# Reading a nanobody interface, swap by swap

The target is a bacterial STAS/SEC14 domain-containing protein: MKLFENEYVTLSIDENIPCLEWIGKKYMPSEAFKESEEKSLELYLKYKDRHPGMQWFIDASEVGPVSLQDTEWVIENILPQFAAAGLIKEAFVMPTRAIGKITVDNYRSDAGETIEIELFDTTEAAKDWLKS

The binder starts as this nanobody: QVQLVESGGGLVQAGGSLRLSCAASRSGVILLVVGWYRQAPGKQRELVADINYDGSTNYADSVKGRFTIARDNAKNTAYLQMNSLKPEDTAVYYCNAELEYGWRVELWGQGTQVTVSS

Backbone model:
């Protein structure tokens, strides 16, 4: 069920998981990235009670790099609100990222350990993990 | 926090060599793409060279044959070997890297001065 779309991102719900889907289309300027994160939180809060156990799926495979400052802003301002709302798992798809596990550990640690965060090569693997 | 740490700049006579290094300040961080840019006074910042994680490289025409970019993935460090330096190579050299930190992120170093005297 598609909920939002702009030039940079599509936000939807996969009811079978269930999960909020963040699907990036291309490089995002800082303002667009932050807006997409705020919109994701808004939609999670709106729909979480309709979809018990809803988690977060992110397809970042087509997204260009974001700034370190924006990533830190997400950790400080967005992730705590997701956690307070009941989010437990966040899955990222980043193809050709077999070497990324170590850097995910740093991000997870900086995010405060309340949300499990993992990287995957495929959508199928990510969604299988979100169901478990 | 993750920072890029640059070193190796300085003053050298024309025809000389310098080796710049760029490393992530935090262990466990993997540099995906590392590039060197330079900016001379009154000019726009320009790409000098970059190197992907797979080792493929790109060079500005003005430095081909003189500069070599390389990486040591075990040390998570990239190097710019600058040979046959000319006065027109005088600039502040900036390391730029893409790294993975939950998201794919981009960082810039603070810059290191390279001065080539005639």
């Amino acid at each position: 069920m598609k909920l939002f779309e702009n030039e940079y991102v599509t936000l939807s719900i996969d009811e079978n998981i269930p999960c909020l889907e963040w699907i990036g289309k291309k490089y995002m300027p800082s303002e667009a990235f932050k807006e997409s994160e705020e919109k994701s939180l808004e939609l999670y809060l709106k729909y979480k009670d309709r979809h018990p156990g809803m988690q977060w799926f992110i397809d970042a495979s087509e997204v260009g790099p974001v700034s370190l400052q924006d990533t830190e802003w997400v950790i400080e301002n967005i992730l705590p609100q997701f956690a307070a709302a009941g989010l437990i798992k966040e899955a990222f798809v980043m193809p050709t990222r077999a070497i990324g596990k170590i850097t995910v550990d740093n991000y997870r640690s900086d995010a405060g350990e309340t949300i499990e965060i993992e990287l995957f090569d495929t959508t199928e693997a990510a969604k299988d993990w979100l169901k478990s | 926090q993750v920072q890029l740490v640059e070193s190796g700049g300085g003053l050298v006579q024309a025809g000389g060599s310098l080796r710049l290094s760029c490393a992530a300040s935090r262990s466990g961080v993997i540099l995906l793409v590392v590039g060197w840019y330079r900016q001379a006074p009154g000019k726009q910042r320009e790409l000098v060279a970059d190197i992907n994680y797979d080792g493929s490289t790109n060079y500005a025409d003005s430095v081909k044959g003189r500069f070599t970019i390389a990486r040591d993935n075990a040390k998570n460090t990239a190097y710019l070997q600058m040979n046959s330096l000319k006065p027109e190579d005088t600039a502040v050299y900036y390391c730029n890297a893409e790294l993975e930190y939950g998201w794919r992120v981009e960082l810039w170093g603070q810059g290191t001065q390279v001065t080539v005297s005639s």

The nanobody's CDR3 loop sets Trp103 among the target's hydrophobic Trp22, Phe33, Ile58 and Phe92, and pairs its backbone with target Val66. CDR1 and CDR2 rest against target Ile99. Numbering runs sequentially along each chain, with no antibody scheme.

Every structure here, like every gain, loss or tie, is a computed estimate rather than a measurement. Each step is compared with the reference, the best design so far.

## CDR1 and the CDR3 loop

What happens when G28Q adds a side chain in CDR1? The swap is expected to hurt, and is dropped. Binder Gly28 grazes target Ile102, Thr103 and Asn106, while glutamine brushes only Asn106. Binder Gln1 gains a hydrogen bond, but Glu100 and Tyr101 in CDR3 lose some packing, so the added bulk may unsettle the neighbouring loop.

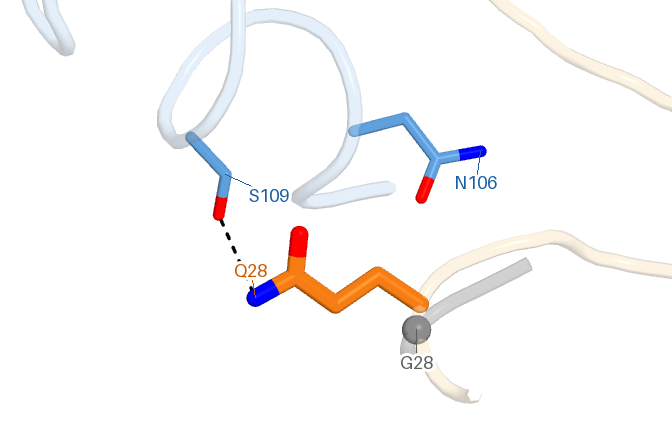
G28Q near target Asn106 and Ser109, with the old binder laid onto the new pose, the old residue gray, the new orange and the target blue. Dashes in these pictures mark polar contacts in a single prediction; a bond that most other predictions lack is treated as absent in the text.

How about Y101M, in CDR3? This is expected to help, and Met101 enters the reference. The tyrosine lies against target Leu68, Thr71, Ile75 and Tyr107 and hydrogen-bonds to Asp110, whereas methionine only skims target Val104. The contacts do not explain the gain, though a flexible chain may be easier to accommodate than a rigid ring.

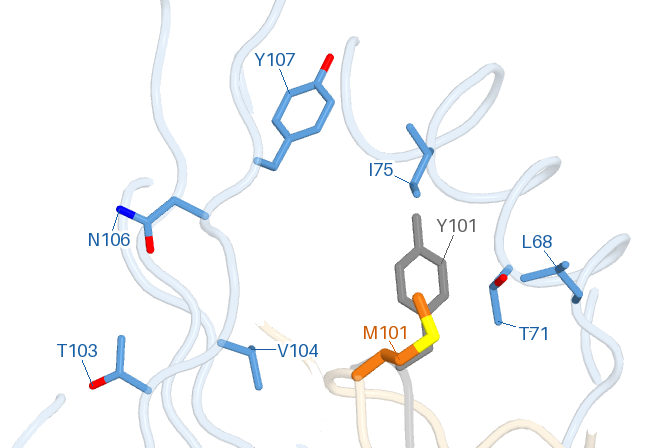
Y101M among target Leu68, Thr71, Ile75, Val104 and Tyr107.

What if R104S/E106K rearranges the charges along CDR3? The pair is expected to hurt badly, and neither swap stays. Binder Arg104 hydrogen-bonds to the backbone of target Val63 and Val66 and leans on Pro95, while binder Glu106 touches target Pro65. The variant cannot be placed reliably. Serine's short reach is one possible cause, but either swap could be responsible.

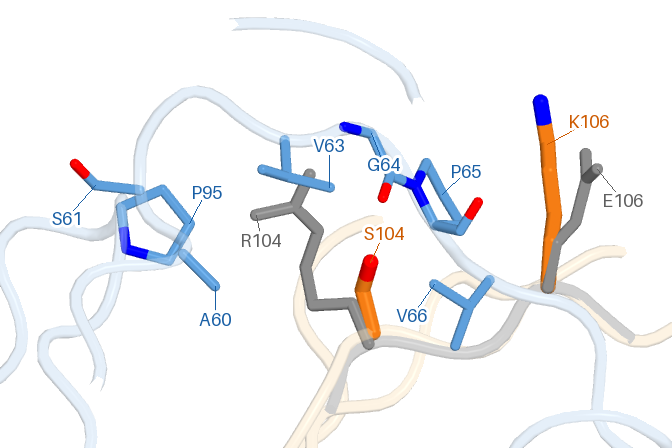
R104S/E106K laid onto the earlier pose, by target Val63, Pro65, Val66 and Pro95.

How does the same loop take G102E/L107V? It is expected to hurt a great deal, so the reference stands. Binder Gly102 sits lightly against target Phe92, Val104 and Leu119, and glutamate reaches target Ile117, bringing a charge into greasy surroundings. Shortening binder Leu107 also removes its contact with target Leu68. Both changes plausibly cost something.

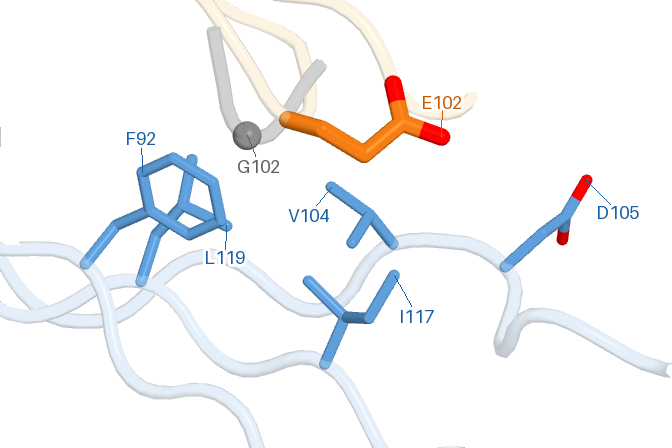
G102E beside target Phe92, Val104, Ile117 and Leu119.

What comes of D54E/L107K, spanning CDR2 and CDR3? These swaps are expected to hurt severely and are discarded. Binder Asp54 forms a salt bridge with target Arg97, and binder Leu107 meets target Leu68. Glutamate keeps the charge at a longer reach, while lysine puts a charge at a nonpolar contact. With no dependable pose afterward, the cause stays open.

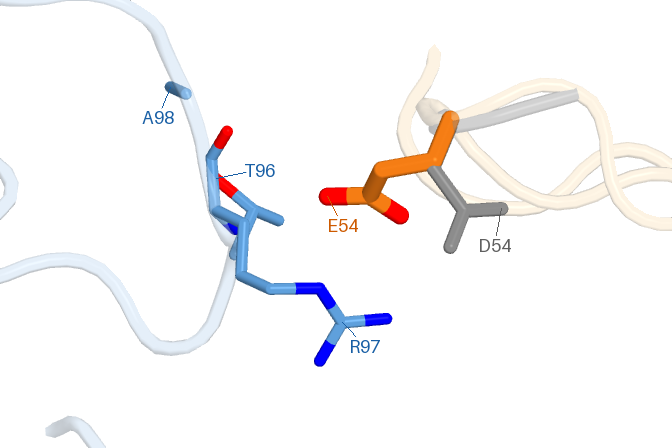
D54E laid onto the earlier pose, near target Thr96, Arg97 and Ala98.

And if M101Y/V105L restores the tyrosine and enlarges a CDR3 valine? The combination is expected to hurt greatly, and is left behind. Binder Tyr101 meets target Ile75 in place of methionine's faint touch on Val104. Binder Leu105 keeps valine's contact with target Leu68 and adds Thr71, but binder Arg26 loses its salt bridge to target Asp105. Extra packing need not mean a better design.

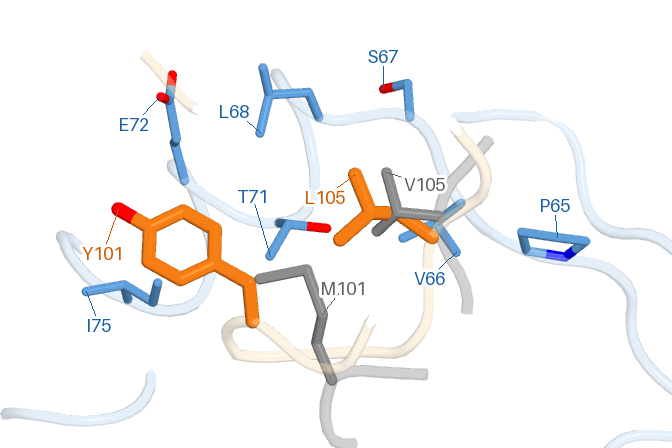
M101Y/V105L with target Leu68, Thr71 and Ile75.

What does removing charges from CDR1 and CDR3 with R26L/E98P do? It is expected to hurt sharply, and the reference holds. Binder Arg26 pairs with target Asp105, and binder Glu98 rests on target Pro65. The variant has no trustworthy placement. Leucine cannot form that salt bridge, and proline restricts the backbone.

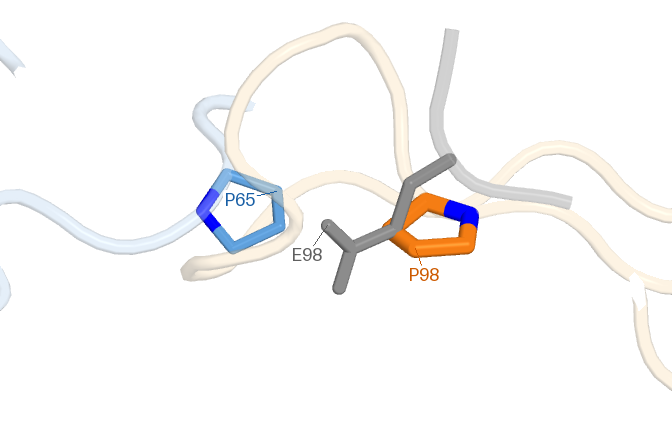
E98P from the paired swap, laid onto the earlier pose beside target Pro65.

What about E98P alone? It too is expected to hurt sharply, and is rejected. Where binder Glu98 met target Pro65, there is again no reliable pose, so this swap suffices without R26L. Proline lacks a backbone NH and may distort the base of CDR3.

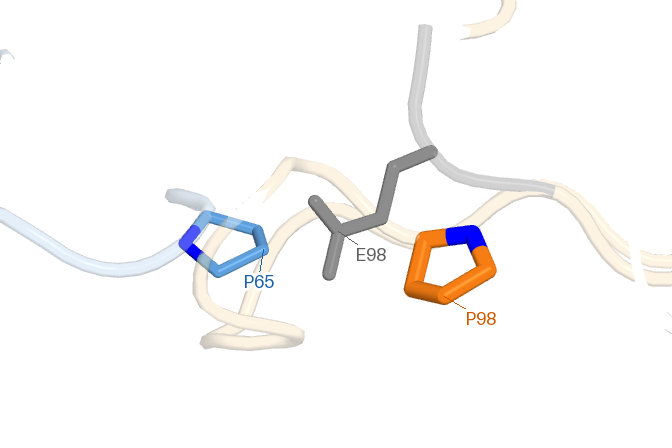
E98P alone, laid onto the earlier pose beside target Pro65.

How does CDR1 respond to S27R/L32S? Little change is expected, and the reference is kept. At binder position 27, arginine grazes target Asp105 just as serine does. Binder Leu32 touches target Thr96, while its replacement finds no lasting partner, suggesting that this contact matters little here.

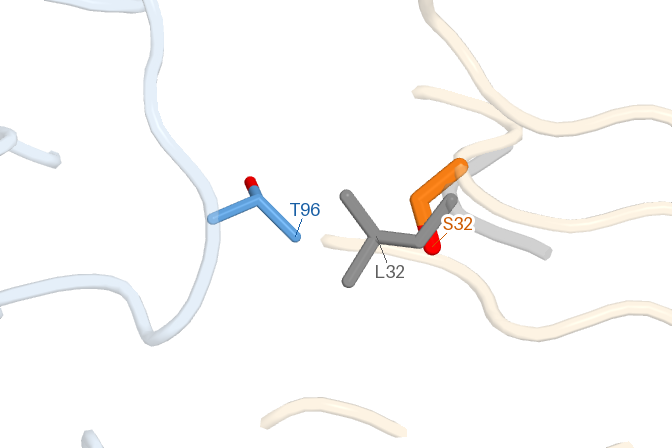
L32S next to target Thr96.

## Around the target's Phe92

What follows when E100F puts a ring in place of a CDR3 acid? The swap is expected to help, and Phe100 is carried forward. Glutamate lies against target Met94 and Leu119, whereas phenylalanine meets target Phe92, Val104, Ile117 and Leu119. A nonpolar ring probably suits this hydrophobic patch better than a charge, even though binder Arg26 loses its bridge to target Asp105.

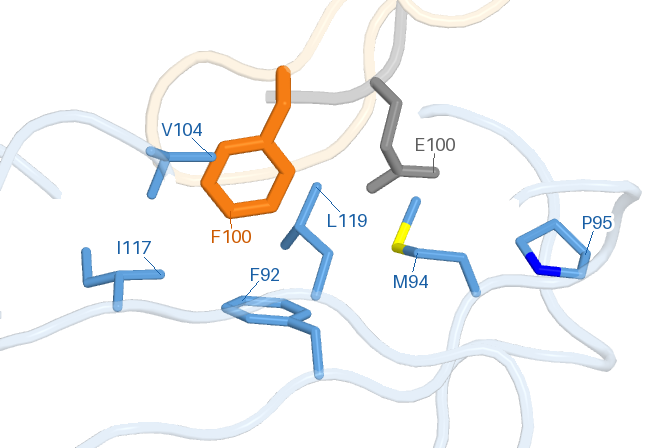
E100F among target Phe92, Met94, Val104, Ile117 and Leu119.

What if D54G/R104W trims CDR2 and adds a ring to CDR3? Together they are expected to help, and both join the reference. The pose shifts. Binder Asp54 by now only brushes target Arg97, while glycine makes a backbone hydrogen bond with target Ile99. Binder Trp104 gives up arginine's bond to target Val63, keeps the backbone pairing with Val66, and extends its packing to Ala60 and Phe92. Glycine's flexibility and tryptophan's broad face may both contribute, but this step cannot separate them.

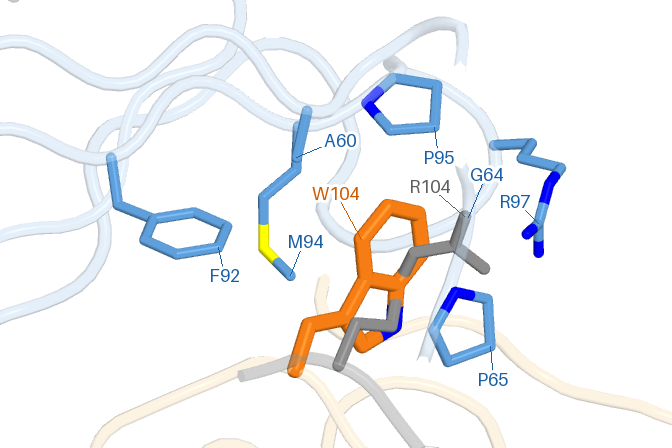
R104W with target Ala60, Pro65, Phe92, Met94 and Pro95.

What does W103R do in the adjoining pocket? It is expected to be about neutral, so the binder keeps Trp103. Tryptophan contacts target Trp22, Phe33, Glu37, Ile58, Val66 and Phe92. Arginine still lies along target Phe33 and Phe92, reaches Trp56, and forms salt bridges with Glu37 and Glu90. Those acids may compensate for burying its charge.

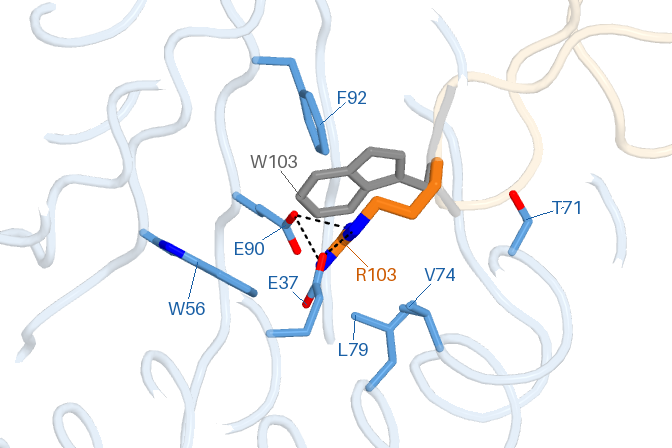
W103R among target Glu37, Trp56, Glu90 and Phe92.

## The flanks at target Ala98 and Val66

Where does V33I/L107P, in CDR1 and CDR3, lead? The pair is expected to hurt heavily and is set aside. Binder Val33 touches target Ala98, but in a shifted pose isoleucine meets Arg97 instead. Binder Asn52 loses its hydrogen bond to target Thr96, and binder Pro107 scarcely reaches leucine's former partner, target Leu68. Added bulk or a constrained backbone could each be at fault.

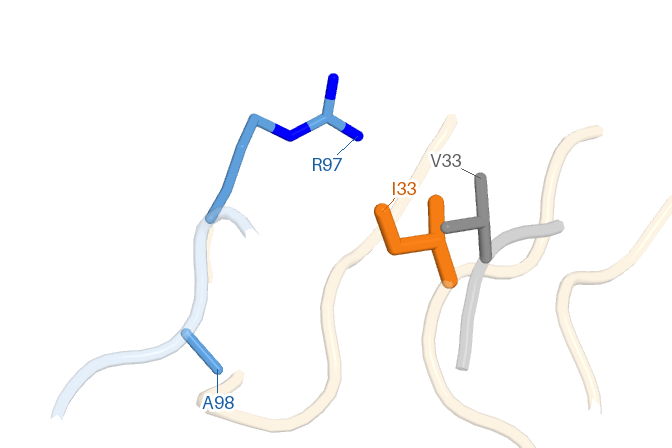
V33I beside target Arg97 and Ala98.

How does E106Y fare, late in CDR3? No real difference is expected, and the reference is unchanged. Tyrosine, like glutamate, rests on target Pro65 and pairs its backbone with Val66. That bond needs no particular side chain, which may explain the tolerance.

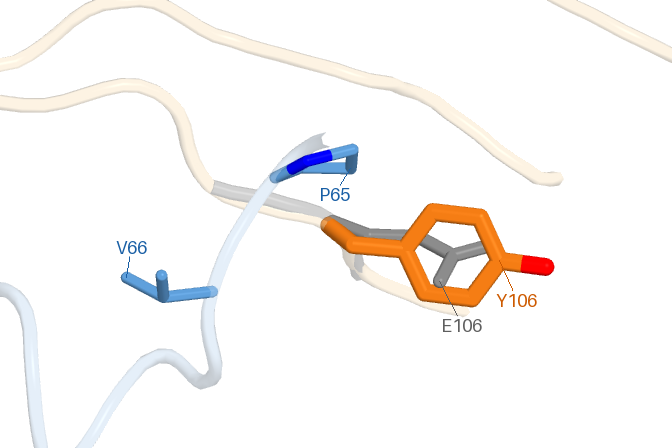
E106Y beside target Pro65 and Val66.

What of V29I/Y53H, in CDR1 and CDR2? This step is expected to hurt and is not kept. Binder position 29 has no stable target contact in either form. Binder Tyr53 covers target Ile99, Ile102 and Val104 and shares a backbone hydrogen bond with Ala98, while histidine retains only Ile102. The smaller, more polar ring is the likelier cause, though an indirect effect of V29I remains possible.

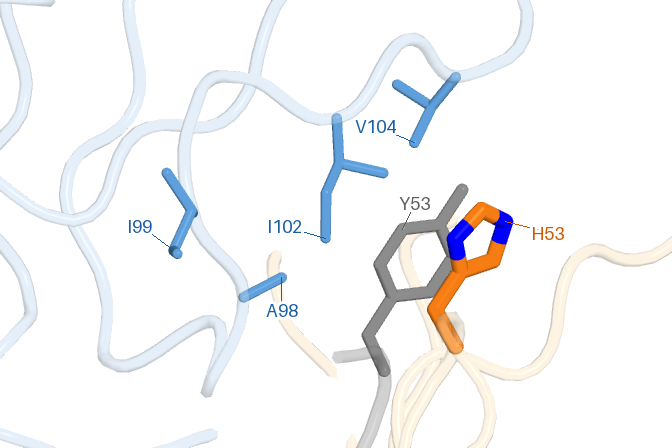
Y53H with target Ala98, Ile99, Ile102 and Val104.

What happens when V105T/E106R adds a hydroxyl and reverses a charge in CDR3? The pair is expected to help, and both swaps are kept. Binder Thr105 preserves valine's packing against target Leu68 and Thr71 while hydrogen-bonding to the backbone of Val66, Ser67 and Leu68. Binder Arg106 stays on target Pro65 but loses the backbone bond to Val66. Threonine's valine-like shape and extra hydroxyl offer a plausible explanation, although neither swap is tested alone.

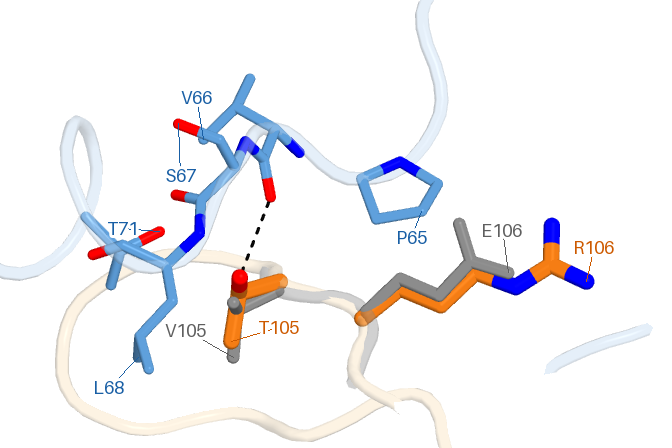
V105T/E106R along target Pro65, Val66, Ser67, Leu68 and Thr71.

## The whole interface

The best design carries D54G/E100F/Y101M/R104W/V105T/E106R: QVQLVESGGGLVQAGGSLRLSCAASRSGVILLVVGWYRQAPGKQRELVADINYGGSTNYADSVKGRFTIARDNAKNTAYLQMNSLKPEDTAVYYCNAELFMGWWTRLWGQGTQVTVSS

Together these swaps are expected to help greatly relative to the start, and the interface is modelled with confidence.

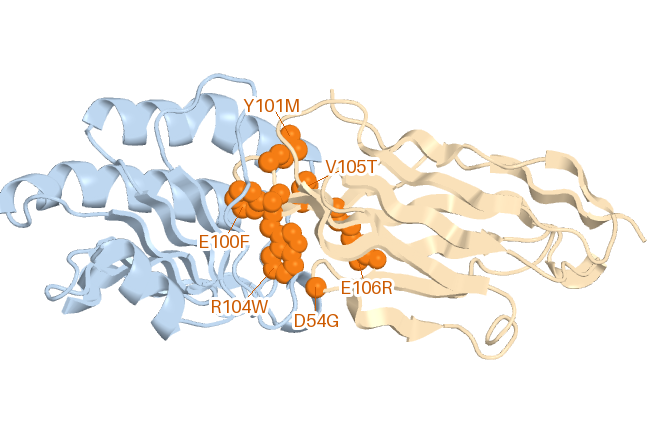
The final complex, with the target pale blue, the binder pale orange and the side chains that differ from the start as orange spheres.

So what does this target want? The predictions favor a largely hydrophobic CDR3, with binder Phe100, Trp103 and Trp104 gathered around target Phe92 and a flexible Met101 that ends up against target Leu68, Thr71 and Ile75. Arginine is tolerated at binder position 103, where acids lie within reach. Along the target's Val66 loop, they favor backbone pairing from binder position 104 and possibly a small hydroxyl-bearing residue at 105, while 106 accepts varied side chains. In CDR2, aromatic Tyr53 and small Gly54 meet the backbone of target Ala98 and Ile99, and in CDR1 Arg26 pairs with target Asp110.

The predictions disfavor proline at binder position 98 and glutamine at 28. An acid at 102, serine at 104, histidine at 53 and replacements for Leu107 also call for caution, though each appears only alongside another swap.